Side-chain swaps in a nanobody designed against a Bacteroides DUF4248 protein

The target, a DUF4248 domain-containing protein from Bacteroides, was represented by this sequence: MIKVEKEVSNDYIIKGFKHFTQLATEYFQGHPDCNAARKRMRDTIDANLQLKAELTAASYTEHTTLLSPKMQQIIWAHWGPPIISLSENHANESDNKRI

The starting binder was a 126-residue nanobody: QVQLVESGGGLVQAGGSLRLSCAASGNISGINIAGWYRQTPGSQRELVATIFVIGGRFAGNTNYVDSVKGRFTISGDNAKNTVYLQMSSLKPEDTAVYYCNLRRGGPPDEESSDYWGQGTQVTVSS

Co-folded model of the target and the binder:
Amino acid sequence: MIKVEKEVSNDYIIKGFKHFTQLATEYFQGHPDCNAARKRMRDTIDANLQLKAELTAASYTEHTTLLSPKMQQIIWAHWGPPIISLSENHANESDNKRI
Amino acid sequence: QVQLVESGGGLVQAGGSLRLSCAASGNISGINIAGWYRQTPGSQRELVATIFVIGGRFAGNTNYVDSVKGRFTISGDNAKNTVYLQMSSLKPEDTAVYYCNLRRGGPPDEESSDYWGQGTQVTVSS
Repeated sequence: MIKVEKEVSNDYIIKGFKHFTQLATEYFQGHPDCNAARKRMRDTIDANLQLKAELTAASYTEHTTLLSPKMQQIIWAHWGPPIISLSENHANESDNKRI
Repeated sequence: QVQLVESGGGLVQAGGSLRLSCAASGNISGINIAGWYRQTPGSQRELVATIFVIGGRFAGNTNYVDSVKGRFTISGDNAKNTVYLQMSSLKPEDTAVYYCNLRRGGPPDEESSDYWGQGTQVTVSS
């Protein structure tokens, strides 16, 4: 049984480019519609002026569909990695890296 | 409930160093990100550095904005429940009020809880 407690994995590593929609569905779980997750993520970025400016300086635009490692790191600095596992019960299970 | 007390600010000459401390009291098991922010008059508060909190412990995953990378180091002392910002090679543009922040990770939502310190002034003279 999976505990409800959430934790950020220490092993999360950014490796190469990632689709915007994939990351959006990871951050905004509970949205079965990928378009809704994408819109929520874009709106949330737009609401944070510093995050938006940092991403723009890294060549992010409203049309960006592939996130560079730098863009992912910028988002990661503000929101952390997507939270998906509990560490207290994973002694004999691997904590999965997110790419 | 978590309370944060920052210390270590002050006046320093350009090129100098300061170490900011943020002592957290209370249970931080629900916290996933610790960070330092700074604010100058007339500007909004901006992120400076973050360190991830995993299982109530400050992890080694750190992030920095480009303007401080290589000069600032964020770290934690799990025994003291304290987050540090070691600042070196300070420049006049680093002058600001620095705030410690602890929060649950993820994008902002209605269930997010943010804890902020009172702020500590750092002034870098040229």

The site combined helical target residues Trp76 to Trp79 with the following loop, including Gly80, Pro81 and Ile83. The binder met it through Ile33 in CDR1, Phe52 in CDR2 and the CDR3 stretch from Arg103 to Pro108, supported by framework residues Leu47 and Asn63. Numbering is sequential along each chain, and residues belong to the binder unless marked as the target's. All structures and binding effects here were inferred by computation, not observed.

The first mutant, Gly55Ser + Arg104Trp + Gly105Phe + Pro107Phe, was predicted to impair binding severely relative to the starting design, the initial running best. Pro107 had rested against target Tyr27, Phe28 and Trp79, while the other replaced residues made little or no contact. No reliable pose emerged. Three new aromatic side chains may have crowded CDR3, but no single swap could be blamed.

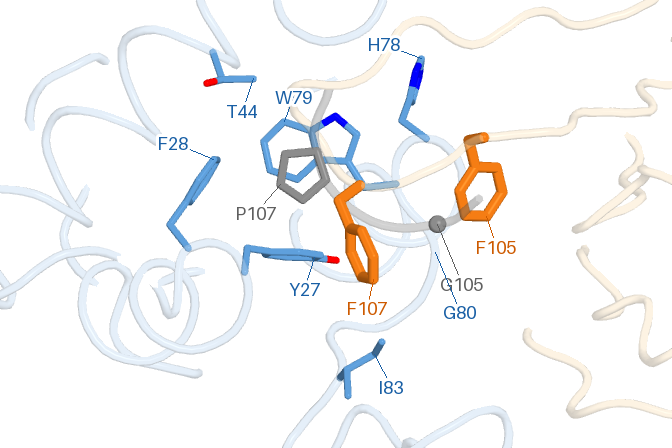
Pro107Phe and Gly105Phe near target Tyr27, Phe28, Trp79 and Ile83, with old side chains in gray, new ones in orange and target residues in blue. Only one of the repeated predictions is pictured each time, with dashes for its possible hydrogen bonds; only those that persist from model to model count as bonds in the text.

Pro108Asn alone was predicted to be highly damaging. This CDR3 proline had packed against target Thr44 and Trp79, and the mutant could not be placed with confidence. Proline offers a nonpolar ring and restricts the backbone, so the more flexible, polar asparagine may have cost both packing and loop shape.

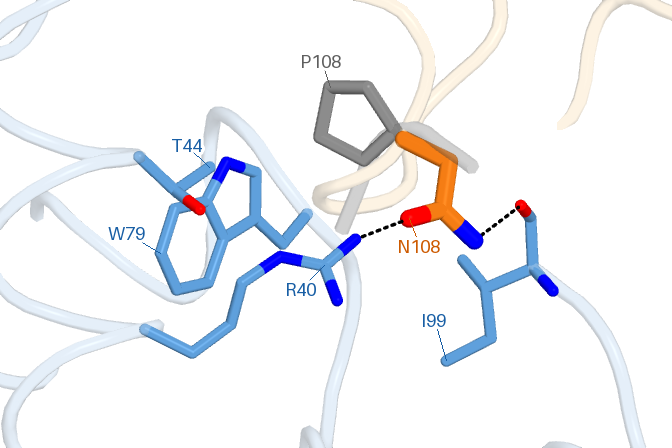
Pro108Asn beside target Arg40, Thr44 and Trp79.

In CDR2, Ile54Arg was predicted to be tolerated, with essentially no change. Isoleucine had lain against target Glu7, whereas arginine lay against target Ser9 and formed no salt bridge. One peripheral contact apparently replaced another, and the starting design remained the running best.

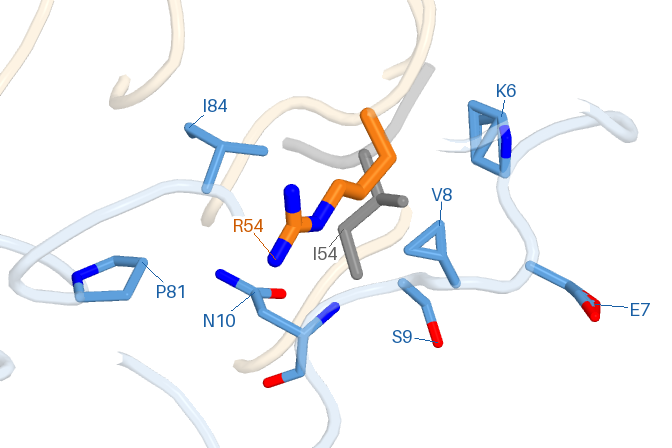
Ile54Arg with target Glu7, Val8, Ser9 and Asn10.

Asn32Ser + Gly106Ile + Pro107Met + Pro108Lys was predicted to impair binding greatly. Asn32 in CDR1 had contacted target Ile83, and Gly106 had formed a backbone-to-backbone hydrogen bond with target Trp79, against which both prolines packed. The mutant had no dependable pose, plausibly because replacing the whole Gly-Pro-Pro segment removed the shape that presented this bond.

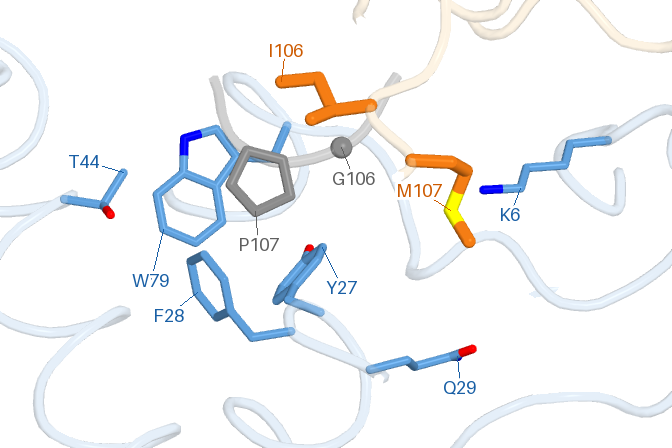
Pro107Met and Gly106Ile, overlaid on the earlier pose, near target Tyr27, Phe28 and Trp79.

Asn32Arg + Thr50Trp + Gly106Tyr + Pro108Val was also predicted to be very damaging. Besides altering the residues facing target Ile83 and Trp79, it put a large ring at CDR2 position 50, where threonine had only grazed target Ala77. Added bulk or a distorted CDR3 could account for the loss, although the modelled complex was too uncertain to tell.

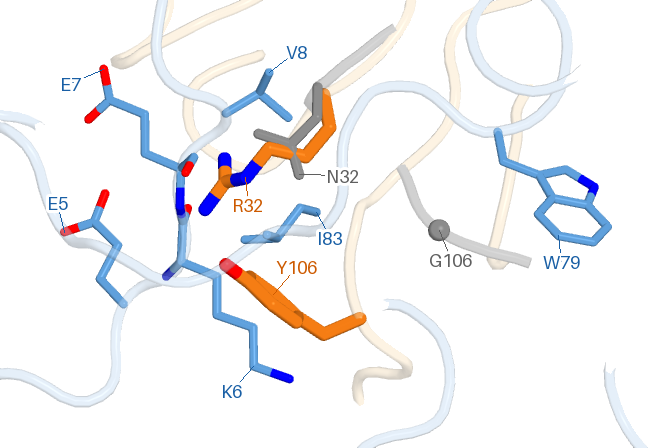
Gly106Tyr and Asn32Arg, superimposed on the earlier pose, with target Glu7, Trp79 and Ile83.

The single swap Ile33Thr was predicted to impair binding sharply. Ile33 had packed from CDR1 onto target Trp79 and Gly80, and no convincing pose survived its replacement. Threonine keeps the branching of isoleucine but is shorter and carries a hydroxyl, which suggested that this patch needed a larger nonpolar surface.

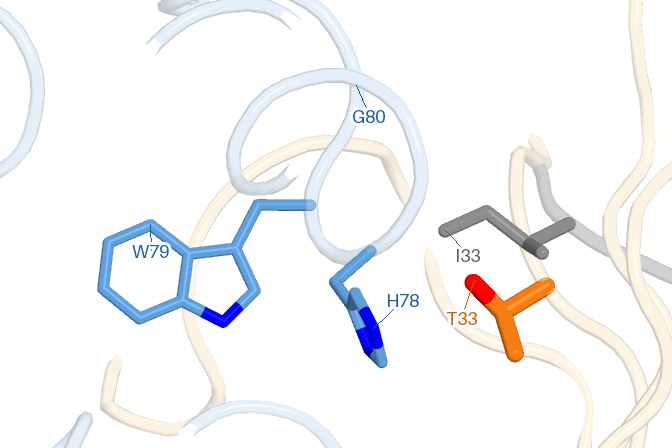
Ile33Thr next to target His78, Trp79 and Gly80.

Gly105Ser was predicted to be advantageous, and this mutant became the running best. The CDR3 glycine had only brushed target Trp79 and Ile83. In a shifted pose, serine hydrogen-bonded to the backbone of target Trp79 and Pro81 and packed against target Ile83. A small polar side chain seemed well suited to reach exposed backbone without displacing its neighbours.

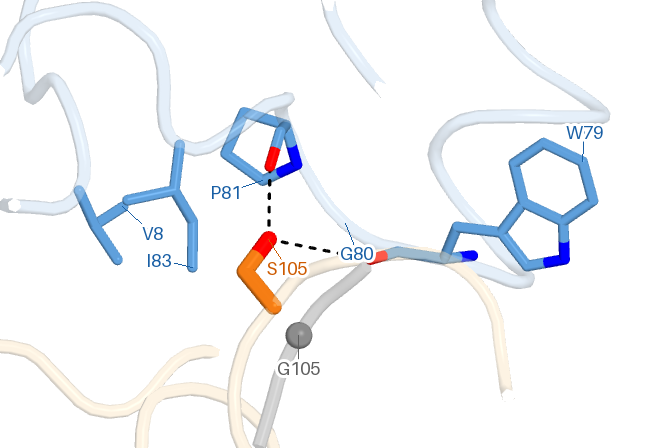
Gly105Ser with target Trp79, Gly80, Pro81 and Ile83.

With Ser105 carried forward, Pro107Trp was predicted to be severely damaging. The proline had fitted against the aromatic cluster of target Tyr27, Phe28 and Trp79, whereas the tryptophan mutant lacked a trustworthy pose. Hydrophobic character alone appeared insufficient, and the compact size or backbone restraint of proline probably mattered.

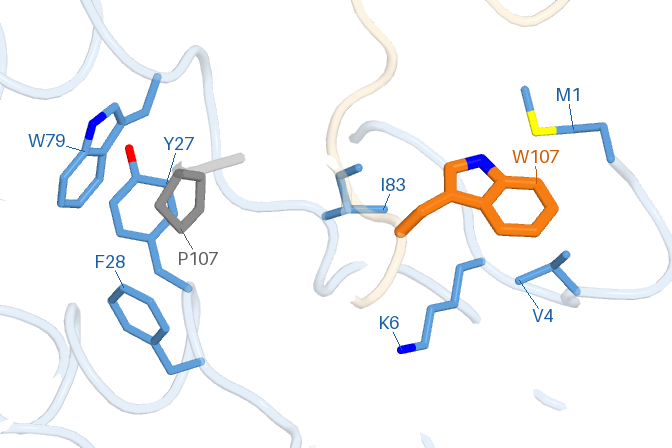
Pro107Trp, laid over the earlier pose, beside target Tyr27, Phe28 and Trp79.

Gly30Leu + Phe52Thr + Gly106Glu + Pro107Ser was predicted to impair binding by a wide margin. Gly30 in CDR1 had no persistent contact, but Phe52 had covered target Trp76, Gly80 and Pro81, and Gly106 and Pro107 had engaged target Trp79. New contacts could not be assigned. Polar replacements plausibly suited these largely nonpolar surfaces poorly.

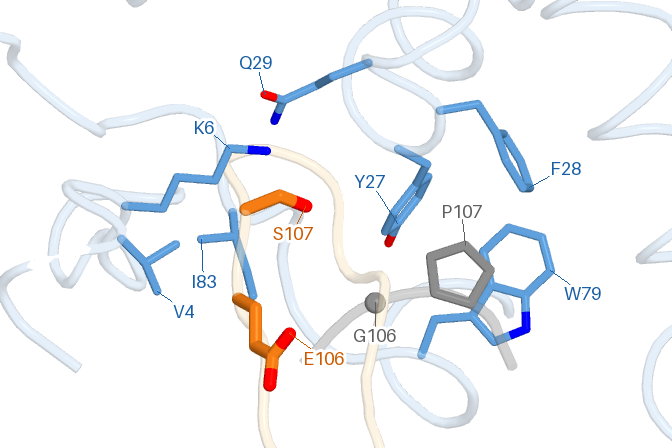
Pro107Ser and Gly106Glu, placed on the earlier pose, near target Tyr27, Phe28 and Trp79.

For Gly30Asp + Phe52Leu + Pro107Val + Pro108Leu, the predicted effect was again highly damaging, and the binder's placement was uncertain. The positions that had packed around target Trp76 and Trp79 stayed hydrophobic but lost their rings. This hinted that shape mattered as well as polarity, though the swaps were not separated.

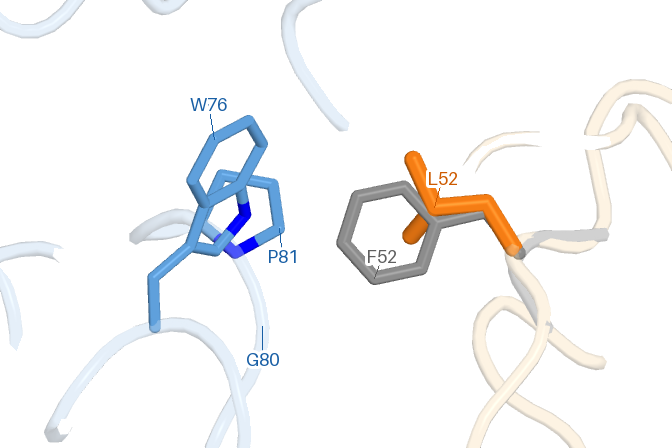
Phe52Leu, overlaid on the earlier pose, with target Trp76, Gly80 and Pro81.

Thr50Val + Ile54Leu + Arg103Gly + Arg104Gly was predicted to impair binding heavily. Arg103 had hydrogen-bonded to the backbone of target His78, while Thr50, Ile54 and Arg104 made only glancing contact with target Ala77, Asn10 and Ile83, respectively. No reliable complex resulted. Losing the Arg103 bond, or loosening CDR3 with consecutive glycines, may have contributed.

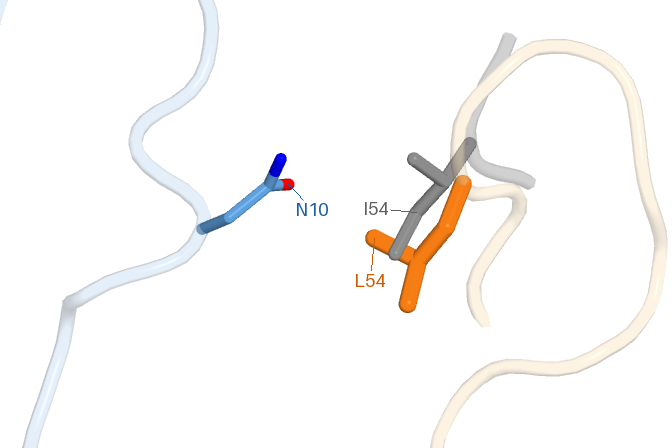
Ile54Leu, superimposed on the earlier pose, beside target Asn10.

Ser29Ile + Gly30Asp + Ile54Arg + Asp109Gly was predicted to improve binding greatly, and all four swaps joined Ser105 in the running best. Where Ile54 had skimmed target Asn10, Arg54 formed a salt bridge with target Glu7 and packed against target Tyr12. CDR1 positions 29 and 30 had no lasting contact before or after, and Gly109 gave up the aspartate's faint contact with target Arg40.

The pose also shifted. Ile33 gained packing against target Trp79 and Gly80, and Thr50 gained a hydrogen bond to the backbone of target Ala77. Lys69 no longer sat near the like charge of target Lys70, while Glu46 lost contact with target Gln50 and Ser105 lost its bond to target Trp79. The salt bridge was a plausible contributor, but Ile54Arg alone had been neutral in the starting design, so any benefit probably depended on the surrounding swaps.

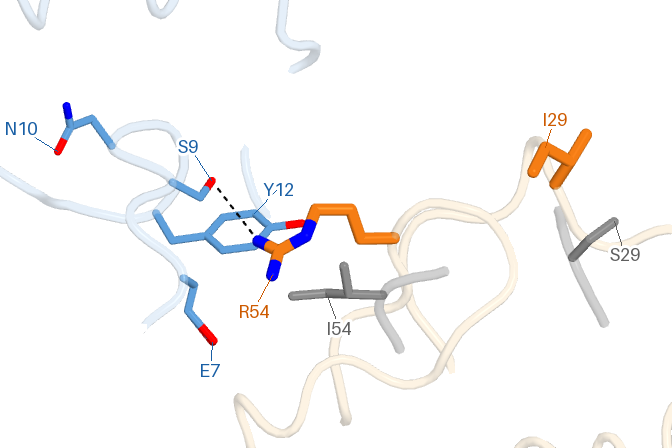
Ile54Arg and Ser29Ile with target Glu7, Ser9, Asn10 and Tyr12.

Ile29Ser + Arg54Ile + Arg104Lys + Ser105Gly, which restored three starting residues, was predicted to be strongly damaging. Position 54 lost its hold on target Glu7 and Tyr12, and position 105 exchanged its hydrogen bond to target Pro81 for a marginal contact with target Trp79. As the pose moved, Ile33 also lost its packing on that tryptophan. Positions 29 and 104 had no stable contact in either design, making 54 and 105 the likelier causes.

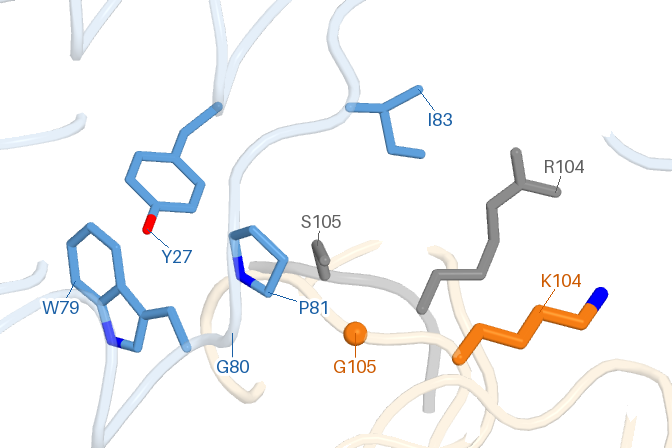
Ser105Gly and Arg104Lys near target Trp79, Pro81 and Ile83.

Within CDR3, Arg103Ile + Gly106Leu + Pro108Lys + Glu110Asp was predicted to impair binding drastically. In the running best, Arg103 and Gly106 bonded to the backbone of target His78 and Trp79, respectively, Pro108 made only light contact, and Glu110 formed a salt bridge with target Arg40. Isoleucine has no side-chain donor and aspartate has less reach than glutamate, but without a credible pose these explanations remained tentative.

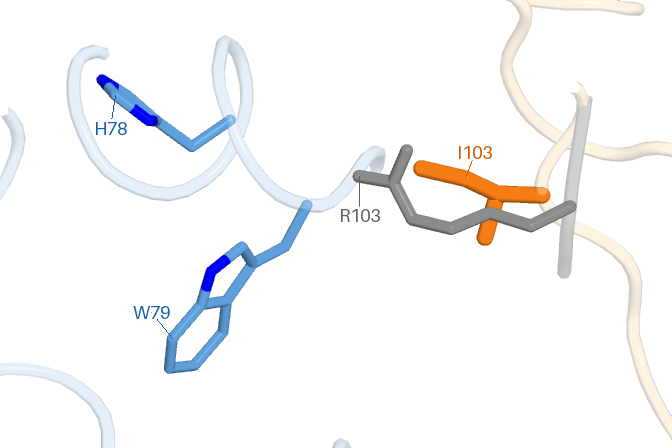
Arg103Ile, laid over the earlier pose, beside target His78 and Trp79.

Ile33Val + Val53Ile + Gly106Glu + Pro108Glu was predicted to be very damaging and yielded no clear binding geometry. The conservative swaps shortened Ile33, which lay on target Trp79 and Gly80, and enlarged CDR2 residue Val53, which scarcely reached target Tyr12. The glutamates may have been more disruptive, bringing charge beside target Trp79 and removing the backbone freedom of Gly106.

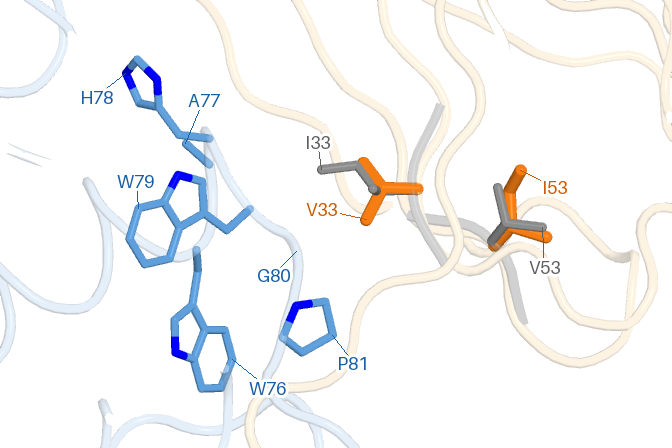
Ile33Val and Val53Ile, placed on the earlier pose, with target Trp76, Trp79 and Gly80.

Phe52Tyr was predicted to impair binding, though less severely, and was not retained. Phenylalanine had packed against target Tyr12, Trp76, Gly80 and Pro81. Tyrosine kept only target Trp76 and Pro81, while Arg104 gained contact with target Ile83. The added hydroxyl probably fitted poorly in this snug, mostly nonpolar spot.

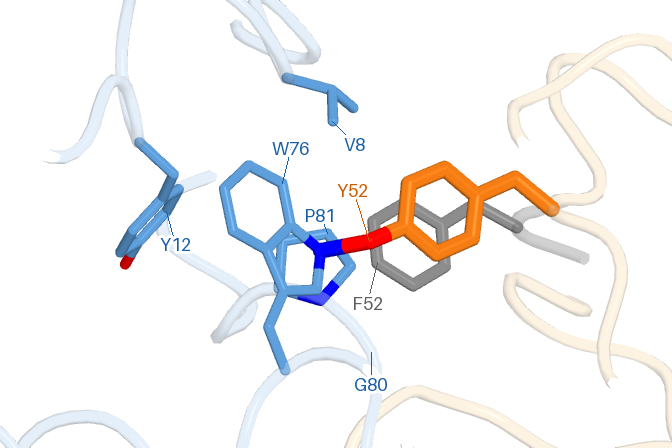
Phe52Tyr among target Tyr12, Trp76, Gly80 and Pro81.

The best design overall carried Ser29Ile + Gly30Asp + Ile54Arg + Gly105Ser + Asp109Gly, had a confidently modelled interface and was predicted to bind far better than the start. Its sequence was: QVQLVESGGGLVQAGGSLRLSCAASGNIIDINIAGWYRQTPGSQRELVATIFVRGGRFAGNTNYVDSVKGRFTISGDNAKNTVYLQMSSLKPEDTAVYYCNLRRSGPPGEESSDYWGQGTQVTVSS

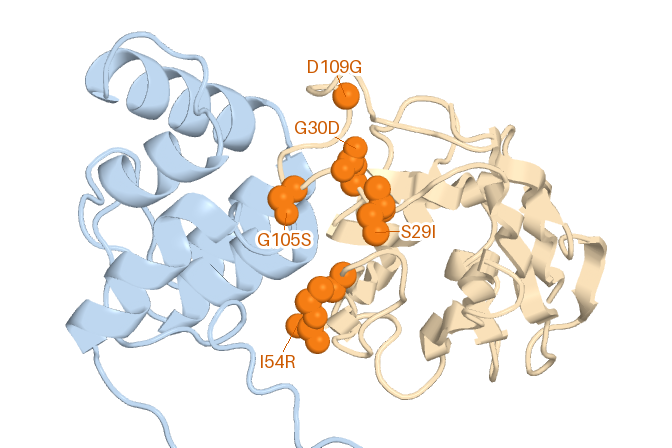
The whole final complex, with the target in pale blue, the binder in pale orange and side chains that differ from the start as orange spheres.

The predictions favored a binder that fitted closely around target residues 76 to 81, using nonpolar packing together with hydrogen bonds to their backbone. Single swaps supported isoleucine at 33, phenylalanine at 52, a small hydroxyl side chain at 105 and prolines at 107 and 108. Thr50, Arg103 and Gly106 also bonded to this backbone and appeared worth keeping, although they were changed only in combinations. Framework residues added support, with Gln44 and Leu47 hydrogen-bonding around target Ala47 to Gln50 and Asn63 resting on target Ala77.

At the edges, the favored design paired long charged side chains with opposite charges, Arg54 with target Glu7 and Glu110 with target Arg40, though the Arg54 pairing appeared only alongside other swaps. The predictions argued against added polarity at 33 or 52, a bulky ring at 107 and, more broadly, rewriting Gly106-Pro107-Pro108, since every mutant that altered this segment was expected to bind far worse.